The target was a bacterial carboxypeptidase regulatory-like domain-containing protein. Its binding site lay mostly on β-strands, where exposed aromatic and valine side chains sat among serines and charged residues.

Target sequence: MRNARRLCNLAAVIALFAVGTKAQDKKREAQLRTVRGVVTDKSDNALSGSVVFLKNMRTNSVRSSYTDDTGNYRFSGLDPNADYELHAEKDNAKSATRTVSSFDSRKDRNSATLPFP

The starting design was a helical minibinder of 70 residues: GLSESEQIDAFGEYLRQNDPENAEMRAKLTRAKRRTWLKLHMKQLGGGALRKFERELVEAAARVRAMRAA

A model of the two together, with the target as the first chain:
Amino acid sequence: MRNARRLCNLAAVIALFAVGTKAQDKKREAQLRTVRGVVTDKSDNALSGSVVFLKNMRTNSVRSSYTDDTGNYRFSGLDPNADYELHAEKDNAKSATRTVSSFDSRKDRNSATLPFP
Amino acid sequence: GLSESEQIDAFGEYLRQNDPENAEMRAKLTRAKRRTWLKLHMKQLGGGALRKFERELVEAAARVRAMRAA
């Protein structure tokens, strides 16, 4: 009898914990971040034809995208509480590396220019 | 595992799900550029992230095979 009562109390605590966790996950998903920008050459002209890499510094996961005809890139669905590193690669060259921090996500500070030297 | 040709096709399907906003740009890329992109993408990964990506490619390859069989 005492063991069944303790197990019921544990299950109720676990269930309340799980409900709170799901509500927190939904709130974070609704606030997903988009990072965008442009890849440039040394003269600050837009440079198409690069692969842009985005690394989530919390998980070490990597996404990549190709720049469009205007040298622009975009990554959506990002965790606003994570820091990201970005760089571009083209023809054995690498752009400068930029960090977009979770602190910068406070409002619309979600862009980075990736200049090649 | 997957052949290189199967990996390139699977990577296209992977990107369709994981890079949805850039579909128009990806439609312009040659298969040779997609192969180069795939190799660069895998080079950025290590350890568990690379193993996870390889599993995702196998799943994407299965989806490509299923679509071609229909």

Helix 2 of the binder lay near target S65, Y66 and R74, while helix 3 crossed target V51, F53, V62 and S64. All structures and mutational effects here were computed predictions, not measurements. Each variant was made from, and compared with, the best design so far, called the reference.

The first variant carried K33L in helix 3, where the lysine had only grazed target Y66. The mutation was predicted to be very harmful, and the binder could no longer be placed reliably. So faint a contact hardly explained the loss, but the position may have needed a polar side chain.

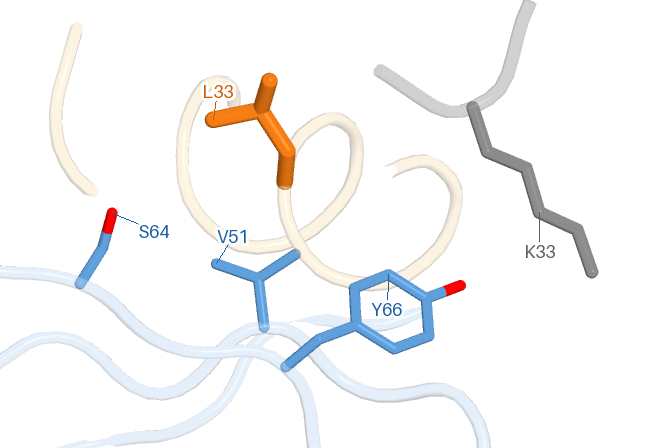
K33L laid onto the earlier pose near target V51, S64 and Y66, with the old side chain gray, the new one orange and target residues blue. Dashes in these pictures mark polar contacts in a single prediction; only those that persist from model to model count as bonds in the text.

Next came N18M, N22L and L45F together. Binder N18 had brushed target R63, N22 had hydrogen-bonded to target S65 and the R74 backbone, and L45 had rested on target V62. This variant badly underperformed in silico and had no dependable binding mode. Leucine's inability to make the hydrogen bonds of N22 was a plausible cause, though the other mutations could have contributed.

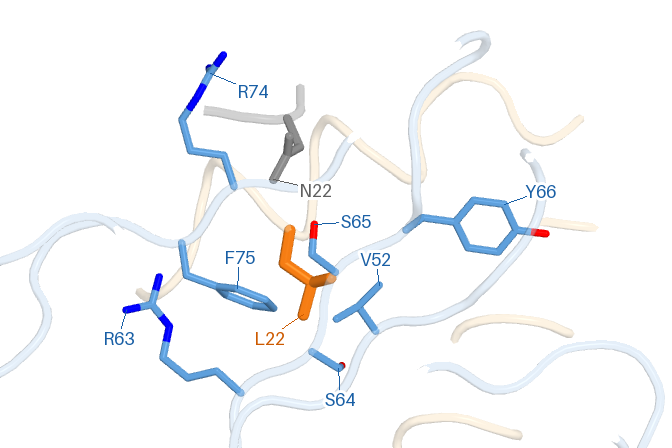
N22L laid onto the earlier pose, with target residues including S65 and R74.

H41F replaced a helix 3 histidine that lay against target R63 and hydrogen-bonded to target S64. It was predicted to be severely damaging. The phenylalanine contacted target F53, V62 and S64 without the hydrogen bond. Elsewhere, binder K33 gained a backbone hydrogen bond with target Y66, while M25 and K28 lost contacts with target D68 and D69. Accommodating the larger ring may have shifted the binder.

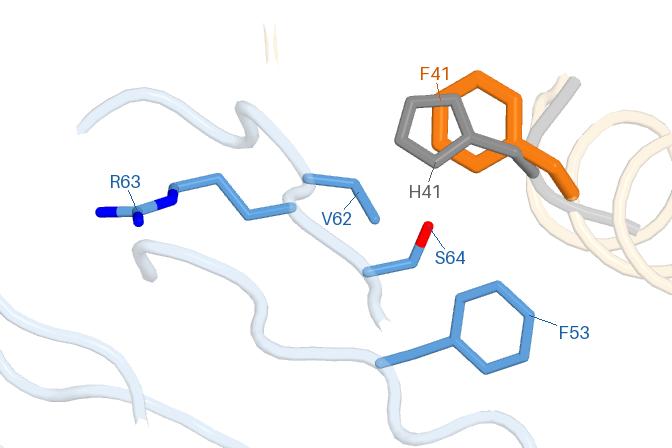
H41F beside target F53, V62, R63 and S64.

In the loop after helix 3, L45M changed the leucine resting on target V62. This was predicted to be harmless but offered no gain, so leucine stayed. Methionine met the same valine, suggesting that either aliphatic side chain could cover it.

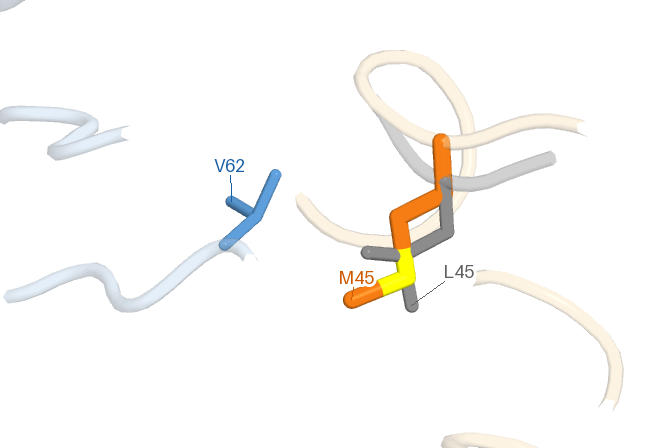
L45M beside target V62.

T36V altered a helix 3 residue with no persistent target contact. The variant outperformed the reference in silico and took its place. Valine made no steady contact either, but binder E21 gained a salt bridge to target R63 and a hydrogen bond to the target S76 backbone. The benefit was presumably indirect, perhaps arising from the binder's own packing.

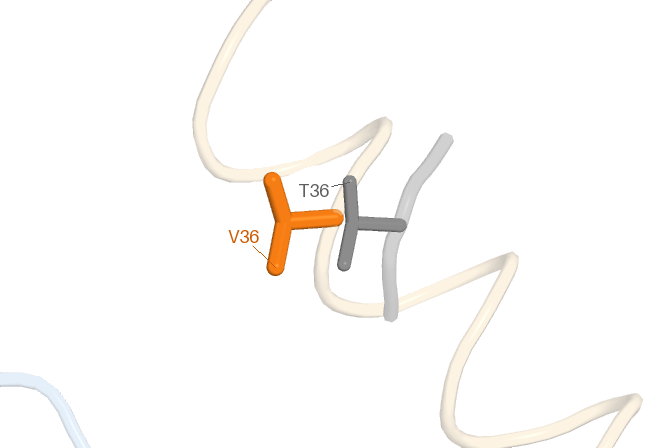
T36V, with no target residue near enough to draw.

With V36 in place, N22W exchanged the helix 2 asparagine that bonded to target S65 and the R74 backbone. Tryptophan was predicted to be highly damaging, and no trustworthy complex emerged. Its bulky ring probably could not reproduce the geometry of an amide, which can both donate and accept hydrogen bonds.

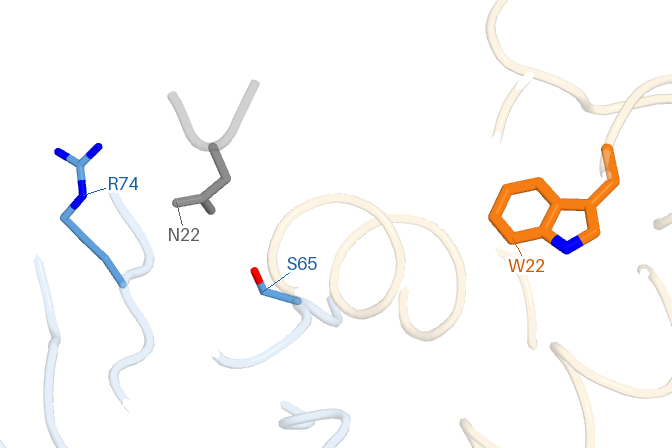
N22W laid onto the earlier pose near target S65 and R74.

K33I changed a lysine that now leaned against target Y66. The variant underperformed by a wide margin in silico, leaving the binder's placement uncertain. Isoleucine and leucine had fared alike, strengthening the inference that a purely hydrocarbon side chain did not suit this position.

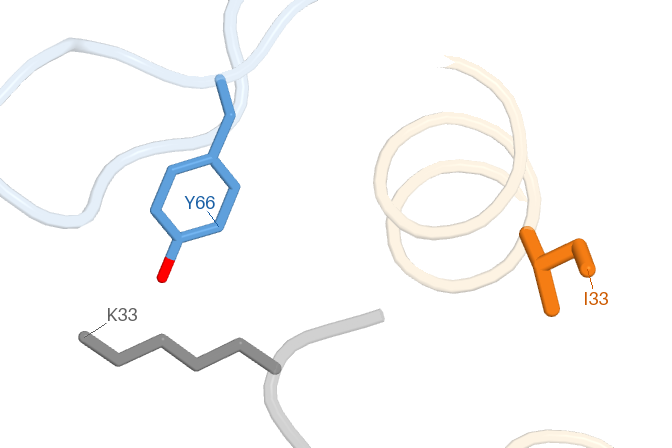
K33I laid onto the earlier pose near target Y66.

Another variant combined K33D, Q44N and A49N. In the reference, K33 touched target Y66, Q44 touched target F53, and A49 in helix 4 had no lasting partner. The combination was predicted to be advantageous, and all three mutations were carried forward. Binder D33 and N44 kept those aromatic contacts, N44 hydrogen-bonded to target E89, and N49 bonded to the target N60 backbone. Binder K43 also formed a salt bridge with target E89. These polar links may have secured this end of the interface, though no single mutation could be credited.

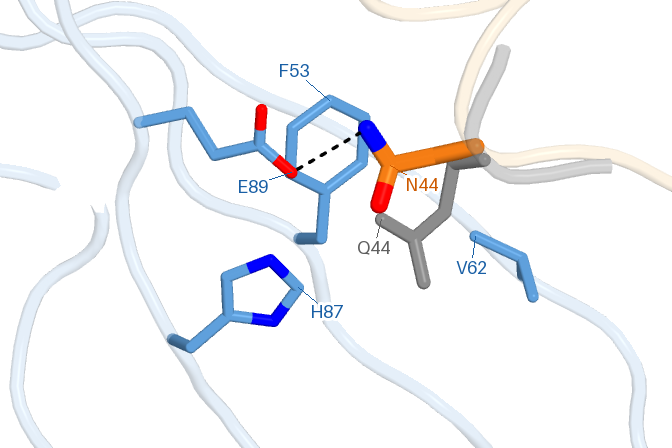
Q44N among target F53, V62, H87 and E89.

T30S, H41F and M42Q were then applied together. Binder H41 hydrogen-bonded to target S64, whereas loop residue T30 and helix 3 residue M42 had no regular target contact. The set was predicted to be very harmful. Binder F41 lay against target F53 and S64, and L40 gained contact with target F53, while S30 and Q42 remained unengaged. Given its earlier effect alone, H41F was the likeliest cause, despite the added hydrophobic contact.

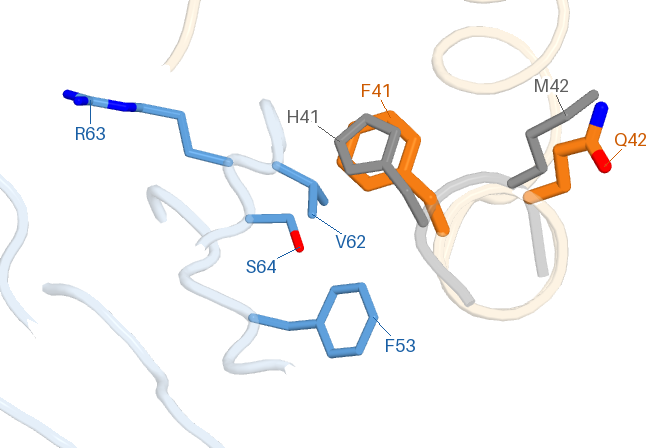
H41F and M42Q with target F53, V62, R63 and S64.

W37P replaced the helix 3 tryptophan that spread over target V51, S64, S65 and Y66 and hydrogen-bonded to S64. In silico, it underperformed drastically, with no reliable docked arrangement. Proline removed the broad indole surface and, lacking a backbone NH, probably disturbed the helix as well.

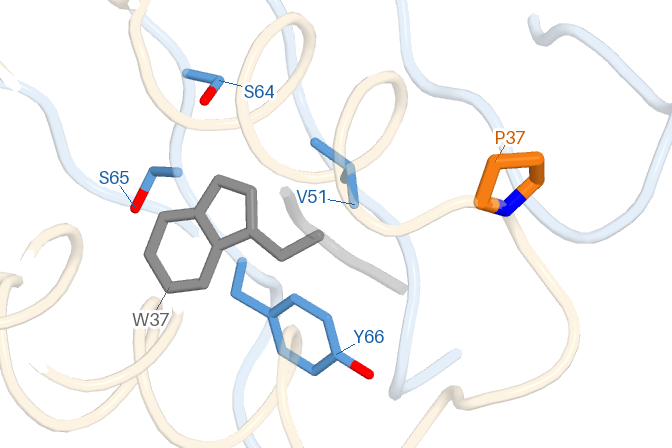
W37P laid onto the earlier pose near target V51, S64, S65 and Y66.

N22Q added a methylene group to the side chain that bonded to target S65 and the R74 backbone. The mutation was predicted to be helpful and became part of the reference. Glutamine preserved those bonds and also nestled against target S65. Binder D19 gained a salt bridge to target R63, and E21 settled against target R74. Unlike leucine or tryptophan, glutamine retained the amide, and its extra reach may have improved the fit.

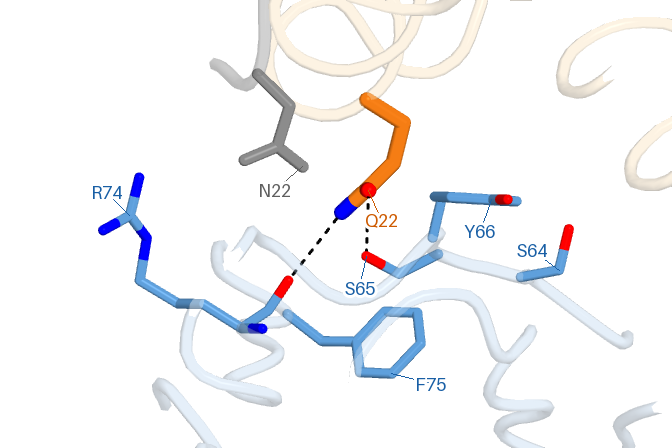
N22Q, with the old binder laid onto the new pose, near target S64, S65, Y66, R74 and F75.

D19E, D33Y and W37Q followed as a group. Binder D19 paired with target R63, D33 touched and hydrogen-bonded to target Y66, and W37 covered the patch around target S64. This variant was predicted to be severely damaging, and its position on the target was unresolved. Losing the indole seemed a likely reason, but the bulky tyrosine at position 33 could also have mattered.

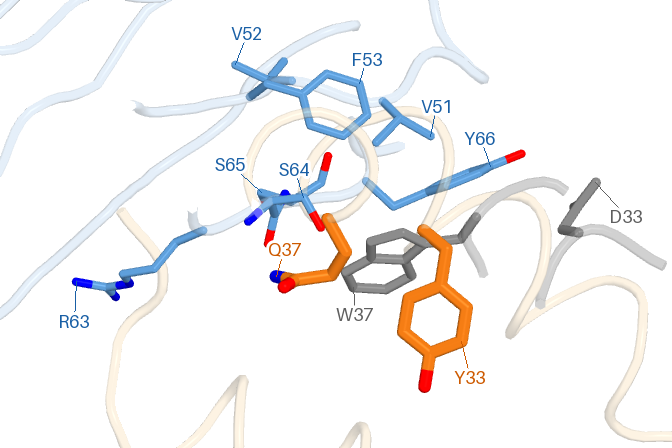
W37Q and D33Y laid onto the earlier pose, with target residues including V51, S64 and Y66.

In helix 2, E21H replaced a glutamate that lay along target R74, formed a salt bridge with it and hydrogen-bonded to target S76. The change was predicted to be tolerated, and the reference stood. Histidine packed against and hydrogen-bonded to target R74, while binder M25 lost contact with target Y66. Apparently a polar partner for the arginine sufficed without a negative charge.

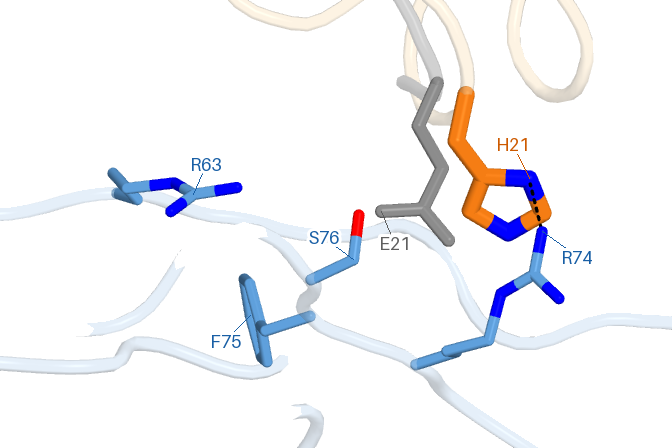
E21H beside target R63, R74, F75 and S76.

The next variant carried M25E, L29M and N44S. Binder M25 had contacted target Y66 and D68, and loop residue L29 had touched target Y66. Binder N44 had met target F53 while hydrogen-bonding to target H87 and E89. The variant greatly underperformed in silico. Binder E25 only skimmed target D68, M29 kept target Y66, and S44 kept target F53 without the hydrogen bonds. Binder E21 also lost its bond to the target S76 backbone. Repulsion between neighboring acids and serine's short reach were both plausible causes.

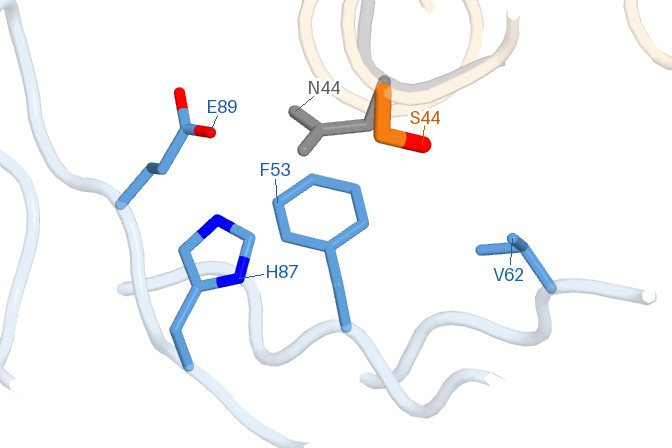
N44S among target F53, V62, H87 and E89.

L40I, H41I and N44Y reshaped one face of helix 3. Binder L40 had touched target V51, F53 and E89, H41 had bonded to target S64, and N44 had engaged target F53, H87 and E89. Together they were predicted to be harmless, but were not kept. Binder I40 retained the leucine's partners, I41 lightly brushed target F53 and S64, and Y44 lay against target F53, V62 and H87. Binder E21 rearranged its contacts, and M25 lost target Y66 and D68. Tyrosine packing may have offset the missing hydrogen bonds, and the bond from H41 appeared dispensable in this setting.

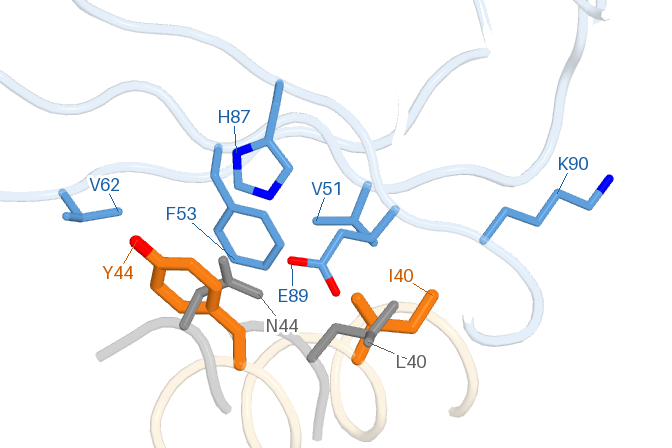
N44Y and L40I with target V51, F53, V62, H87, E89 and K90.

D19E alone lengthened the loop aspartate paired with target R63. It was predicted to be tolerated, leaving the reference unchanged. Glutamate kept the salt bridge and packed against the arginine, as did binder H41. Charge seemed to matter more than length here, which pointed to D33Y, W37Q or both as the source of the earlier group's loss.

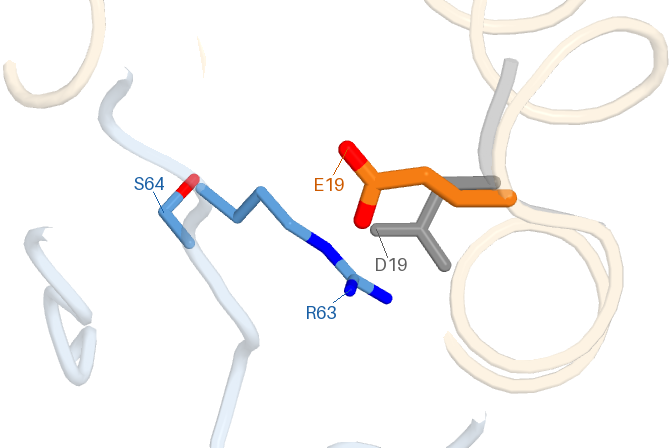
D19E beside target R63 and S64.

The best design overall carried N22Q, K33D, T36V, Q44N and A49N. It far outperformed the starting design in silico, with a confidently predicted interface.

Final sequence: GLSESEQIDAFGEYLRQNDPEQAEMRAKLTRADRRVWLKLHMKNLGGGNLRKFERELVEAAARVRAMRAA

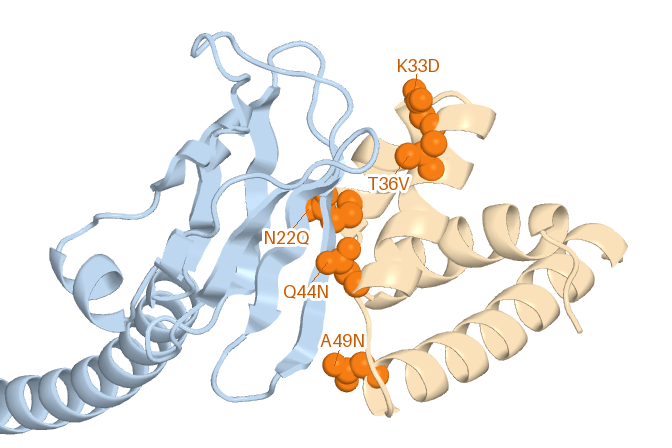
The final complex, with the target pale blue, the binder pale orange and side chains that differ from the start as orange spheres.

The predictions favored a binder that covered the target's exposed hydrophobic residues and surrounded them with polar contacts. At the center, binder W37 spanned target V51 and S64 to Y66, and L40 covered target V51 and F53. Binder M25 and L29 met target Y66, and leucine or methionine at position 45 met target V62. An amide at position 22, preferably glutamine, linked target S65 and the R74 backbone. Around the rim, the favored pattern placed an acid at 19 by target R63, glutamate or histidine at 21 by target R74, and aspartate at 33 by target Y66. Binder K43 and N44 engaged target E89, N49 reached the target N60 backbone, and V36 seemed to help indirectly.

The predictions disfavored leucine or isoleucine at binder position 33, phenylalanine at 41, and variants that lost the amide at 22 or the tryptophan at 37. An acid at 25 and serine at 44 were also suspect, although they were tested only as part of the same group.